# Mutating an antibody against a DUF177 protein

The target is a DUF177 domain-containing protein from Actinomycetota: MILDTKVKSTDLTQYNDSTVIKRNGYIPINYGNNFIDENDEVKLSSELELKDGLLSVDIKIDFTYKRSCVRCLNLSNNSEINELSSKVNIYEENDFELSHDDEYFDLEPIISEMIIDKMQNNFICNVECKGLCTNCGINLTKKSCNCEEKNLKESPFSSLSQLDL

The starting antibody Fv, numbered sequentially along each chain: VH: EVQLVESGGGLVQPGGSLRLSCAASGFRLRLYFMHWVRQAPGKGLEWVASIYPRYDNTYYADSVKGRFTISADTSKNTAYLQMNSLRAEDTAVYYCARDLRGPGGYLSGGMAYWGQGTLVTVSS VL: DIQMTQSPSSLSASVGDRVTITCRASQSIYSFLAWYQQKPGKAPKLLIYSASSLQSGVPSRFSGSRSGTDFTLTISSLQPEDFATYYCQQNFVGGNPGTFGQGTKVEIK

Folding the sequences together gives this model.
Amino acid sequence: MILDTKVKSTDLTQYNDSTVIKRNGYIPINYGNNFIDENDEVKLSSELELKDGLLSVDIKIDFTYKRSCVRCLNLSNNSEINELSSKVNIYEENDFELSHDDEYFDLEPIISEMIIDKMQNNFICNVECKGLCTNCGINLTKKSCNCEEKNLKESPFSSLSQLDL
Amino acid sequence: EVQLVESGGGLVQPGGSLRLSCAASGFRLRLYFMHWVRQAPGKGLEWVASIYPRYDNTYYADSVKGRFTISADTSKNTAYLQMNSLRAEDTAVYYCARDLRGPGGYLSGGMAYWGQGTLVTVSS
Amino acid sequence: DIQMTQSPSSLSASVGDRVTITCRASQSIYSFLAWYQQKPGKAPKLLIYSASSLQSGVPSRFSGSRSGTDFTLTISSLQPEDFATYYCQQNFVGGNPGTFGQGTKVEIK
Repeated sequence: MILDTKVKSTDLTQYNDSTVIKRNGYIPINYGNNFIDENDEVKLSSELELKDGLLSVDIKIDFTYKRSCVRCLNLSNNSEINELSSKVNIYEENDFELSHDDEYFDLEPIISEMIIDKMQNNFICNVECKGLCTNCGINLTKKSCNCEEKNLKESPFSSLSQLDL
Repeated sequence: EVQLVESGGGLVQPGGSLRLSCAASGFRLRLYFMHWVRQAPGKGLEWVASIYPRYDNTYYADSVKGRFTISADTSKNTAYLQMNSLRAEDTAVYYCARDLRGPGGYLSGGMAYWGQGTLVTVSS
Repeated sequence: DIQMTQSPSSLSASVGDRVTITCRASQSIYSFLAWYQQKPGKAPKLLIYSASSLQSGVPSRFSGSRSGTDFTLTISSLQPEDFATYYCQQNFVGGNPGTFGQGTKVEIK
């Protein structure tokens, strides 16, 4: 189930103090060697308040994601919590693409940045990771290959010309 | 309206340097992944480099690591590709592209907008 | 490195034909695959992202599907404007994007 990140702008009038949402769902993120699988859940808690053209946004997300080892590409699960408090001028250009004339305030840009913020570091599954074979690409943590390192050197130019079929 | 305009291509000798520019309009470059993709004459597409300007995260194909540098100047809404130690195999049309940031609200990867390309020829 | 094997390298078809192009990844890339169309002298155009999601403004005759590491682009009824070269591209590893397939040229029969 796709995460519902939208809040009706009419729920945020000057006579409403604030609105609170709690939602769960899937949000497809692919960033670097990290991604959210369709079975991974994102839990969203948010409080919004609009005063004098400033949208105050408090967001907490709790999510799991998969991270790929930068050497061997093997996956592992990781869980993160991120929180953000921000004030956004919805009458001016802003980093979250929120505007005073939108029917819905869509928090997806903010939520995506909060997720990506936790995905900045490279992951290595262990210090002794063997990685992928540089010649055949086989995953050396799962299988072995008969490639000899002295025989792994290929001419880069011939590979491009051979693909002209 | 989203537009990308590449410039800075030309003829250069092997070992030389060239700087490509990608002037962006209709969106804030800071908010999107930007890419350089090249295509040698009569050949397929080859990814070269990417930048996420908000975090200044850069990514390079193995074929260009250590020789090319991608950068962005968000005040000019322009991305750059600095190409050093050029080789004959770097001869290509170079495209700049903006990644998809969510029709439907997703950051899932896909180059939704492209420039028209600029030709780089590396020949003695 | 993840290798993308695209097939066929070329095909001839008539207007109205169902056309199928395949890409195979050397290991799982989940649904992180895009399809592009490129006409001679033009920049590529994104057709499909996330294996099966249709990009805005792309006709519904284009569709994408995934079965494990096999990905398929289908044109249900080929139109005159669809004669072009098609590329798949994985964007799972090495940041966004990754490796392109070698392309499939679709020619008029």

Every structure and binding effect here is a computed prediction, presumably a reasonable guess but never measured.

## Heavy CDR2, the CDR3 loops and light CDR1

Consider heavy N57D with light N96S. Heavy N57, in CDR2, hydrogen-bonds to target Y31 and Q120, while light N96, in CDR3, has no stable contact. Does the pair raise, lower or preserve binding?

It raises predicted binding, and this mutant becomes the working design. Heavy D57 keeps only the bond to target Y31, and light S96 finds no partner. Elsewhere, target E38 gains a hydrogen bond from light S31 and a salt bridge from light framework R66. The benefit may be indirect, and neither mutation can claim it alone.

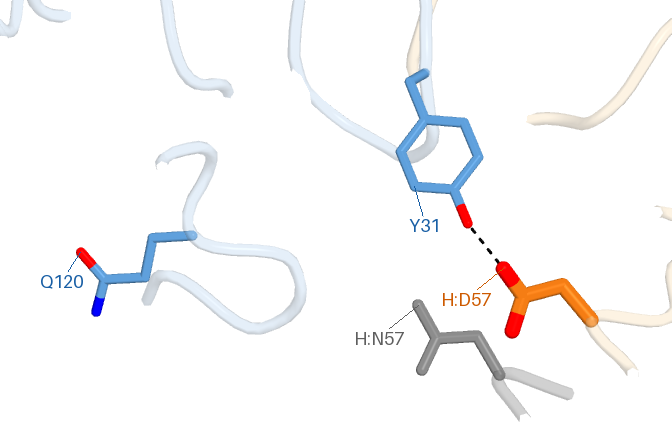
Heavy N57D near target Y31 and Q120, with the old side chain gray, the new one orange and target residues blue. These views use one predicted model apiece and draw its polar contacts as dashes; the discussion ignores those that don't recur across predictions.

Suppose someone swaps in heavy L107Y and light F32N. Heavy L107, in CDR3, grazes target P28 and N30; light F32, in CDR1, rests against target P28, I29, N30 and F35. Is that an upgrade?

No, a predicted downgrade. Light N32 hydrogen-bonds to target N30 but loses the ring's packing, heavy Y107 makes only glancing contact, and the antibody shifts. One polar bond probably cannot replace a broad aromatic surface.

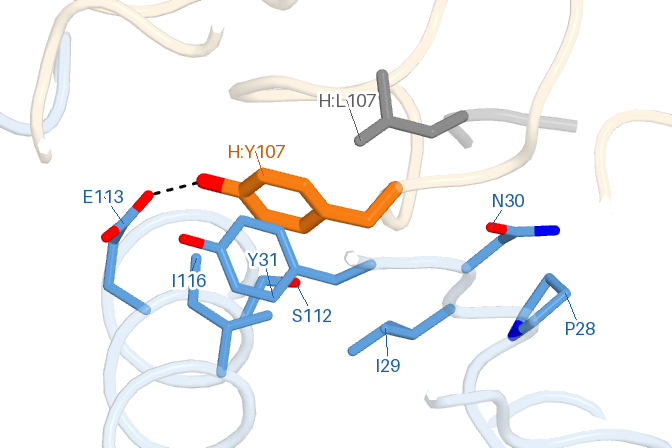
Heavy L107Y near target P28 through Y31, S112, E113 and I116.

What happens to recognition with heavy D99G and light S96N, at two CDR3 positions that lack lasting target contact?

Predicted recognition improves, and both enter the working design, restoring the original light N96. Neither new residue engages the target, so direct contacts do not explain the gain. Heavy P103 now meets target S112 and light Y30 meets target D37, while contacts from heavy Y106 and light S31 lapse. Glycine may let the heavy loop settle differently.

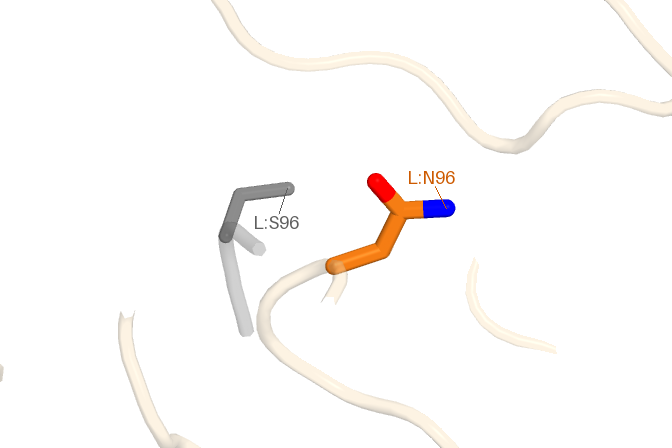
Light S96N, with the old binder laid onto the new pose and no target residue close enough to draw.

Consider heavy D57V with light S53Y. Heavy D57 hydrogen-bonds to target Y31, and light S53, in CDR2, brushes target I2. Does binding rise, fall or hold?

It is predicted to hold, and the working design stays. Light Y53 packs against target I2, but heavy V57 cannot make the side-chain bond, and heavy CDR3 loses contacts with target D106, S112 and E113. Gains and losses plausibly cancel.

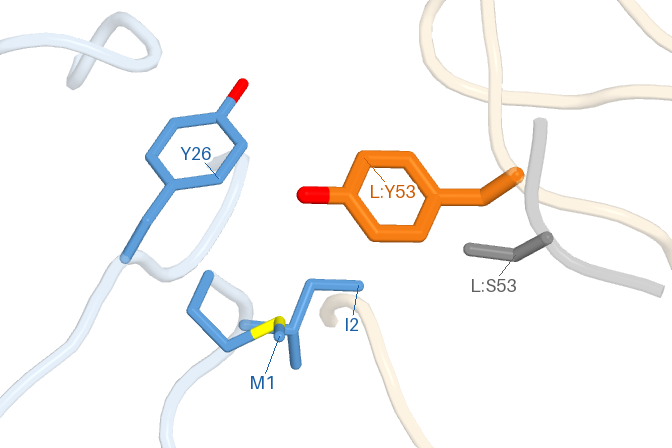
Light S53Y beside target M1, I2 and Y26.

## The light chain around target F35

Suppose heavy G104S and light Y30M go in. Heavy G104, in CDR3, skims target E108, and light Y30, in CDR1, lies against target F35 and D37. Would binding benefit?

No, the prediction is more of a wash, and neither is kept. Heavy S104 remains peripheral, while light M30 covers the old partners plus target E38. The pose shifts and trades other contacts, but methionine seems a workable packing substitute here.

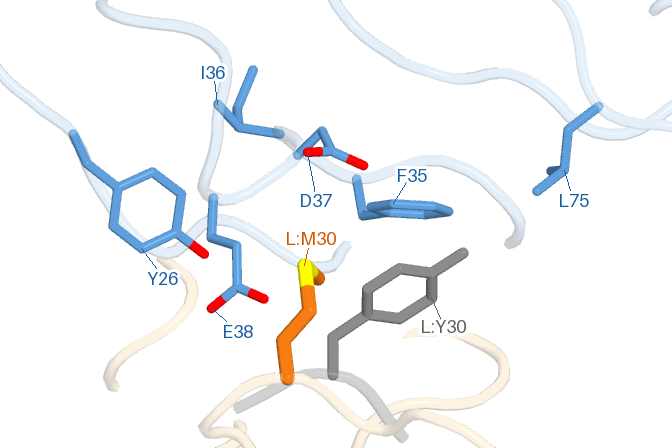
Light Y30M near target F35, D37, E38 and L75.

How do light F32A and V93F affect recognition? Light F32 spans target P28, I29, N30 and F35. Light V93, in CDR3, packs along target N30, Y31 and G32, and its backbone hydrogen-bonds to that N30.

Predicted recognition suffers. Light A32 hardly reaches target N30, and in a shifted pose light F93 meets target F35, which light F92 no longer covers. Removing the ring at light 32 is again a likely cause, though the second mutation may contribute.

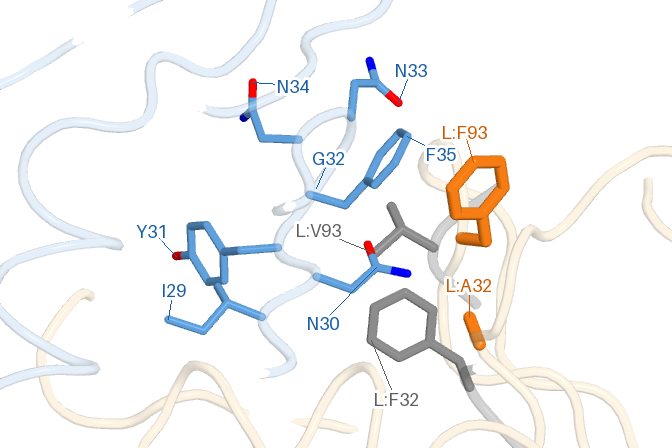
Light V93F and F32A along target I29 through F35.

Consider light Y30D with light F32S. The tyrosine contacts target F35 and D37, and the phenylalanine contacts target P28 through N30 and F35. Is binding raised, lowered or preserved?

Predicted binding drops sharply, and the mutant is discarded. No reliable pose emerges, so its contacts are unknown. Losing both rings probably strips much of the packing around target F35, and the new aspartate may repel target D37.

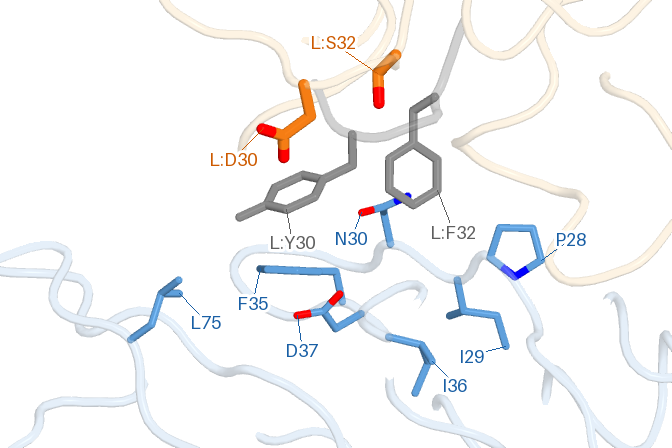
Light Y30D and F32S with target P28, I29, N30, F35 and D37.

## Loops around target Y31 and the helix

Suppose someone introduces heavy Y52R and Y55H, replacing two CDR2 tyrosines that hydrogen-bond to E113 on the target's helix. Is this an upgrade?

No, it is modelled as about even and is not adopted. Heavy R52 forms a salt bridge with target E113, but heavy H55 loses its bond and only grazes target Y31. The new charge pair may just offset that loss.

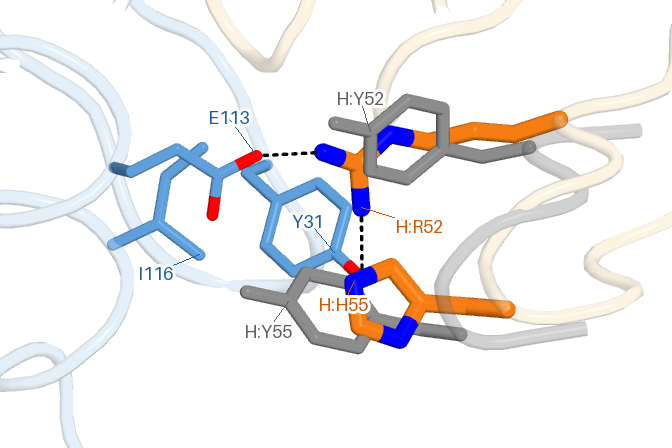
Heavy Y52R and Y55H near target Y31, E113 and I116.

What do heavy F27H and light V93Y do to recognition? Heavy F27, in CDR1, brushes target E97; light V93 has its backbone bond to target N30 and packs along target N30 through G32.

Predicted recognition looks essentially the same, so the working design stands. Heavy H27 stays marginal. Light Y93 keeps the backbone bond without the packing, perhaps compensated by a new backbone bond between light G94 and target G32.

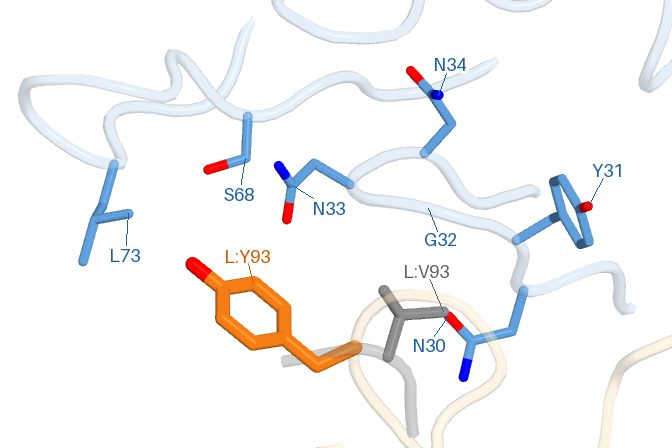
Light V93Y near target N30 through N34, S68 and L73.

Consider heavy L107W with light V93F. In the working design, heavy L107 lies against target I29, N30 and Y31, overlapping the stretch that light V93 holds. Do larger side chains raise, lower or preserve binding?

They preserve it in the prediction and are not carried forward. Heavy W107 packs only against target I29, and light F93 retains its bond and packing at target N30. Since light V93F is tolerated here, light F32A looks the likelier cause of their earlier joint loss.

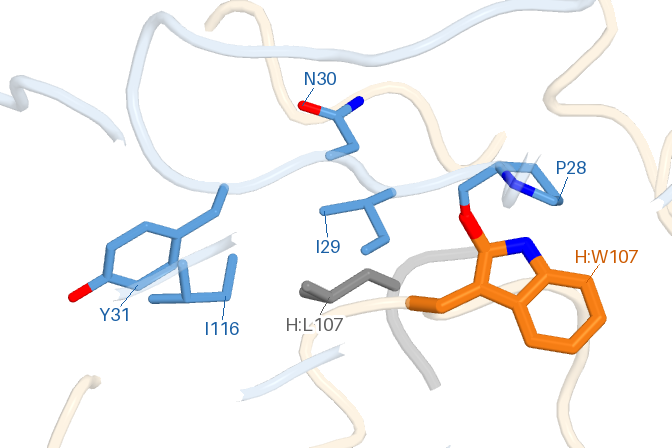
Heavy L107W beside target P28 through Y31 and I116.

Suppose the CDR3 loops receive heavy G102E and light N91Q. Heavy G102 just reaches target P109, and the backbone of light N91 hydrogen-bonds to target N30. Is that a step up?

No, a computed wash, leaving the working design unchanged. Light Q91 keeps the bond, which needs no particular side-chain atom, and heavy E102 skims target E108. Heavy CDR3 gains backbone bonds to target E108 but loses packing at target S112 and E113, apparently an even exchange.

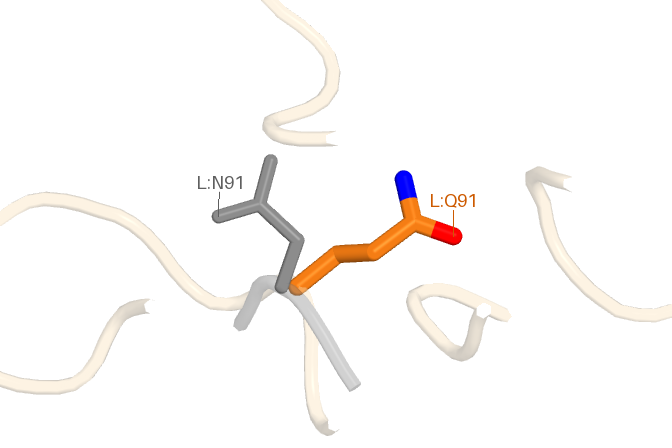
Light N91Q, with no target residue near enough to draw.

## The acidic patches at target D95 and E113

How does recognition respond to heavy R28H and R54Y? Heavy R28, in CDR1, forms a salt bridge with target D95, while heavy R54, in CDR2, both bridges to and packs against target E113.

Recognition is predicted to suffer. Heavy H28 only brushes target E93 and E97, heavy Y54 scarcely meets target E113, and heavy Y55 loses its bond there too. These acidic patches likely favor long, positive side chains, though the two losses cannot be separated.

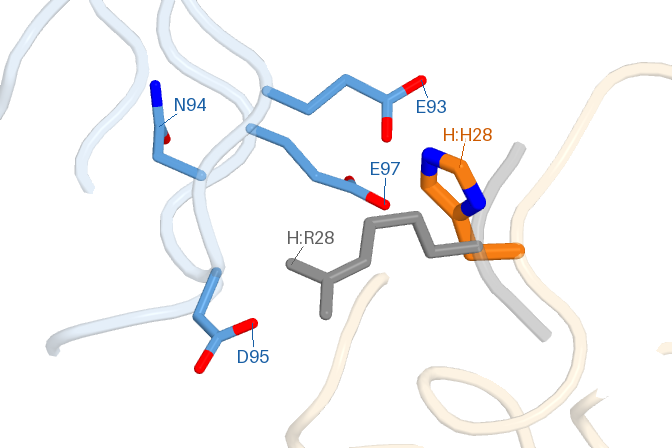
Heavy R28H near target E93, N94, D95 and E97.

Consider heavy L31Y with heavy Y55R. Heavy L31, in CDR1, rests on target D95 and E97, and heavy Y55 hydrogen-bonds to target E113. Does binding strengthen, weaken or stay level?

It stays about level in the model, and neither mutation is retained. Heavy Y31 adds hydrogen bonds to target D95. Heavy R55 forms salt bridges with target E113 and D117 and packs against target Y31 and I116. However, heavy R30 and R101 lose their bridges to target D95 and D106, respectively, which may cancel the gain.

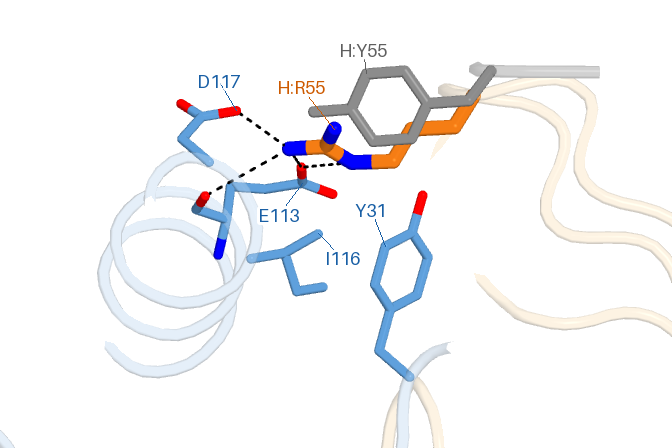
Heavy Y55R with target Y31, E113, I116 and D117.

Suppose heavy Y55R comes with light V93D instead. Heavy Y55 bonds to target E113, and light V93 holds target N30 through G32. Would that be an upgrade?

Yes, a predicted upgrade, and both join the working design. Heavy R55 again bridges target E113 and D117 while packing against target Y31 and I116. Light D93 has no stable contact, but light F92 gains a backbone bond to target N30 and light S31 regains target E38. Arginine seems well suited to the acidic helix, yet its previous neutral result suggests that the accompanying mutation matters.

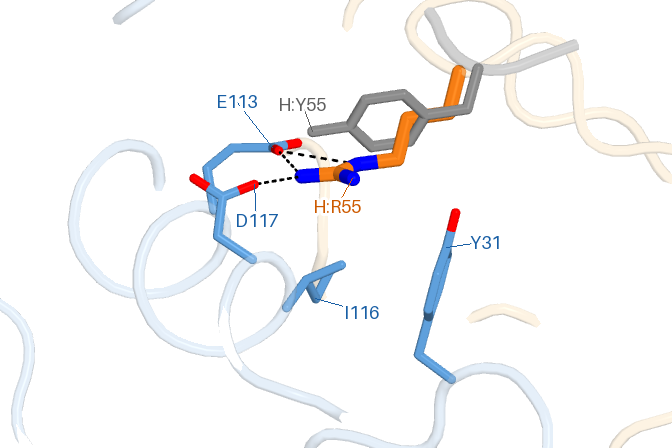
Heavy Y55R in this mutant, beside target Y31, E113, I116 and D117.

What is the effect on recognition of heavy F27L and R55M? Heavy F27 grazes target E97, while heavy R55 pairs with target E113 and D117 and lies against target Y31 and I116.

Modelled recognition suffers, so the working design stays. Heavy L27 remains marginal, heavy M55 merely brushes target Y31, and heavy Y52 loses its bond to target E113. Although heavy R54 picks up target D117, methionine's inability to form salt bridges is the likeliest explanation.

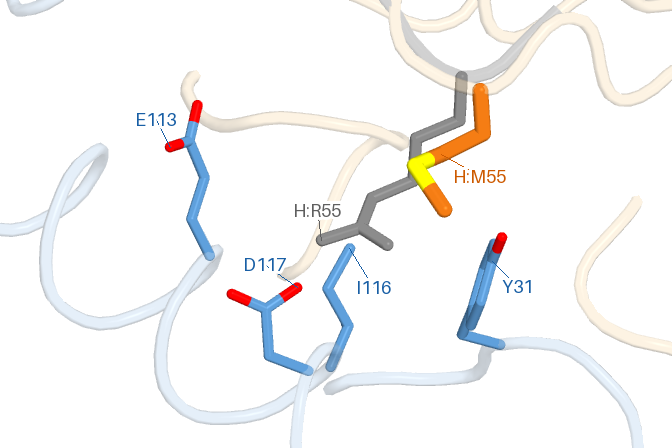
Heavy R55M near target Y31, E113, I116 and D117.

## The whole interface

The best design carries heavy Y55R, N57D and D99G with light V93D, and its predicted binding is far better than that of the starting antibody.

Its sequence: VH: EVQLVESGGGLVQPGGSLRLSCAASGFRLRLYFMHWVRQAPGKGLEWVASIYPRRDDTYYADSVKGRFTISADTSKNTAYLQMNSLRAEDTAVYYCARGLRGPGGYLSGGMAYWGQGTLVTVSS VL: DIQMTQSPSSLSASVGDRVTITCRASQSIYSFLAWYQQKPGKAPKLLIYSASSLQSGVPSRFSGSRSGTDFTLTISSLQPEDFATYYCQQNFDGGNPGTFGQGTKVEIK

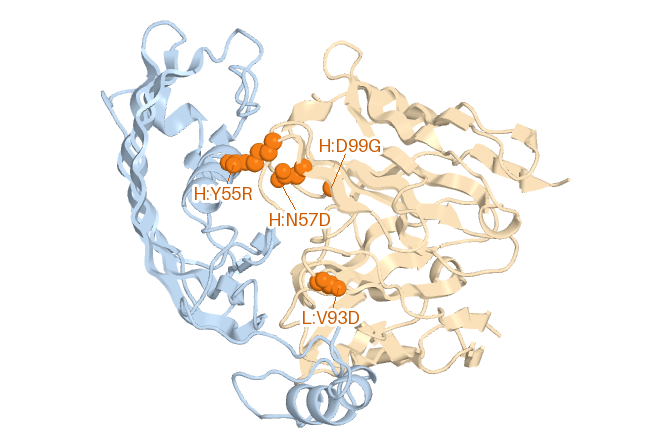
The final complex, with the target pale blue, the binder pale orange and side chains that differ from the start as orange spheres.

The predictions favor positive charge facing this target's acids: heavy R28 and R30 at target D95, heavy R101 at target E97, heavy R54 and R55 at the helix bearing target E113 and D117, and light R66 at target E38. They also favor aromatic packing, especially light F32 across target P28 through N30 and F35, supported by light Y30 and F92. Target Y31 takes packing from heavy F33 and Y52 and a hydrogen bond from heavy D57, while target N30 bonds to the light CDR3 backbone.

Light 93 accepts varied side chains, and light 30 tolerates methionine, but extra bulk at heavy 107 or light 53 brings no predicted gain in the pairs tried. With the caution that every mutant changes two residues, the predictions argue against small or polar residues at light 32, particularly alongside an acid at light 30, and against trading the arginines at heavy 28, 54 and 55 for uncharged side chains.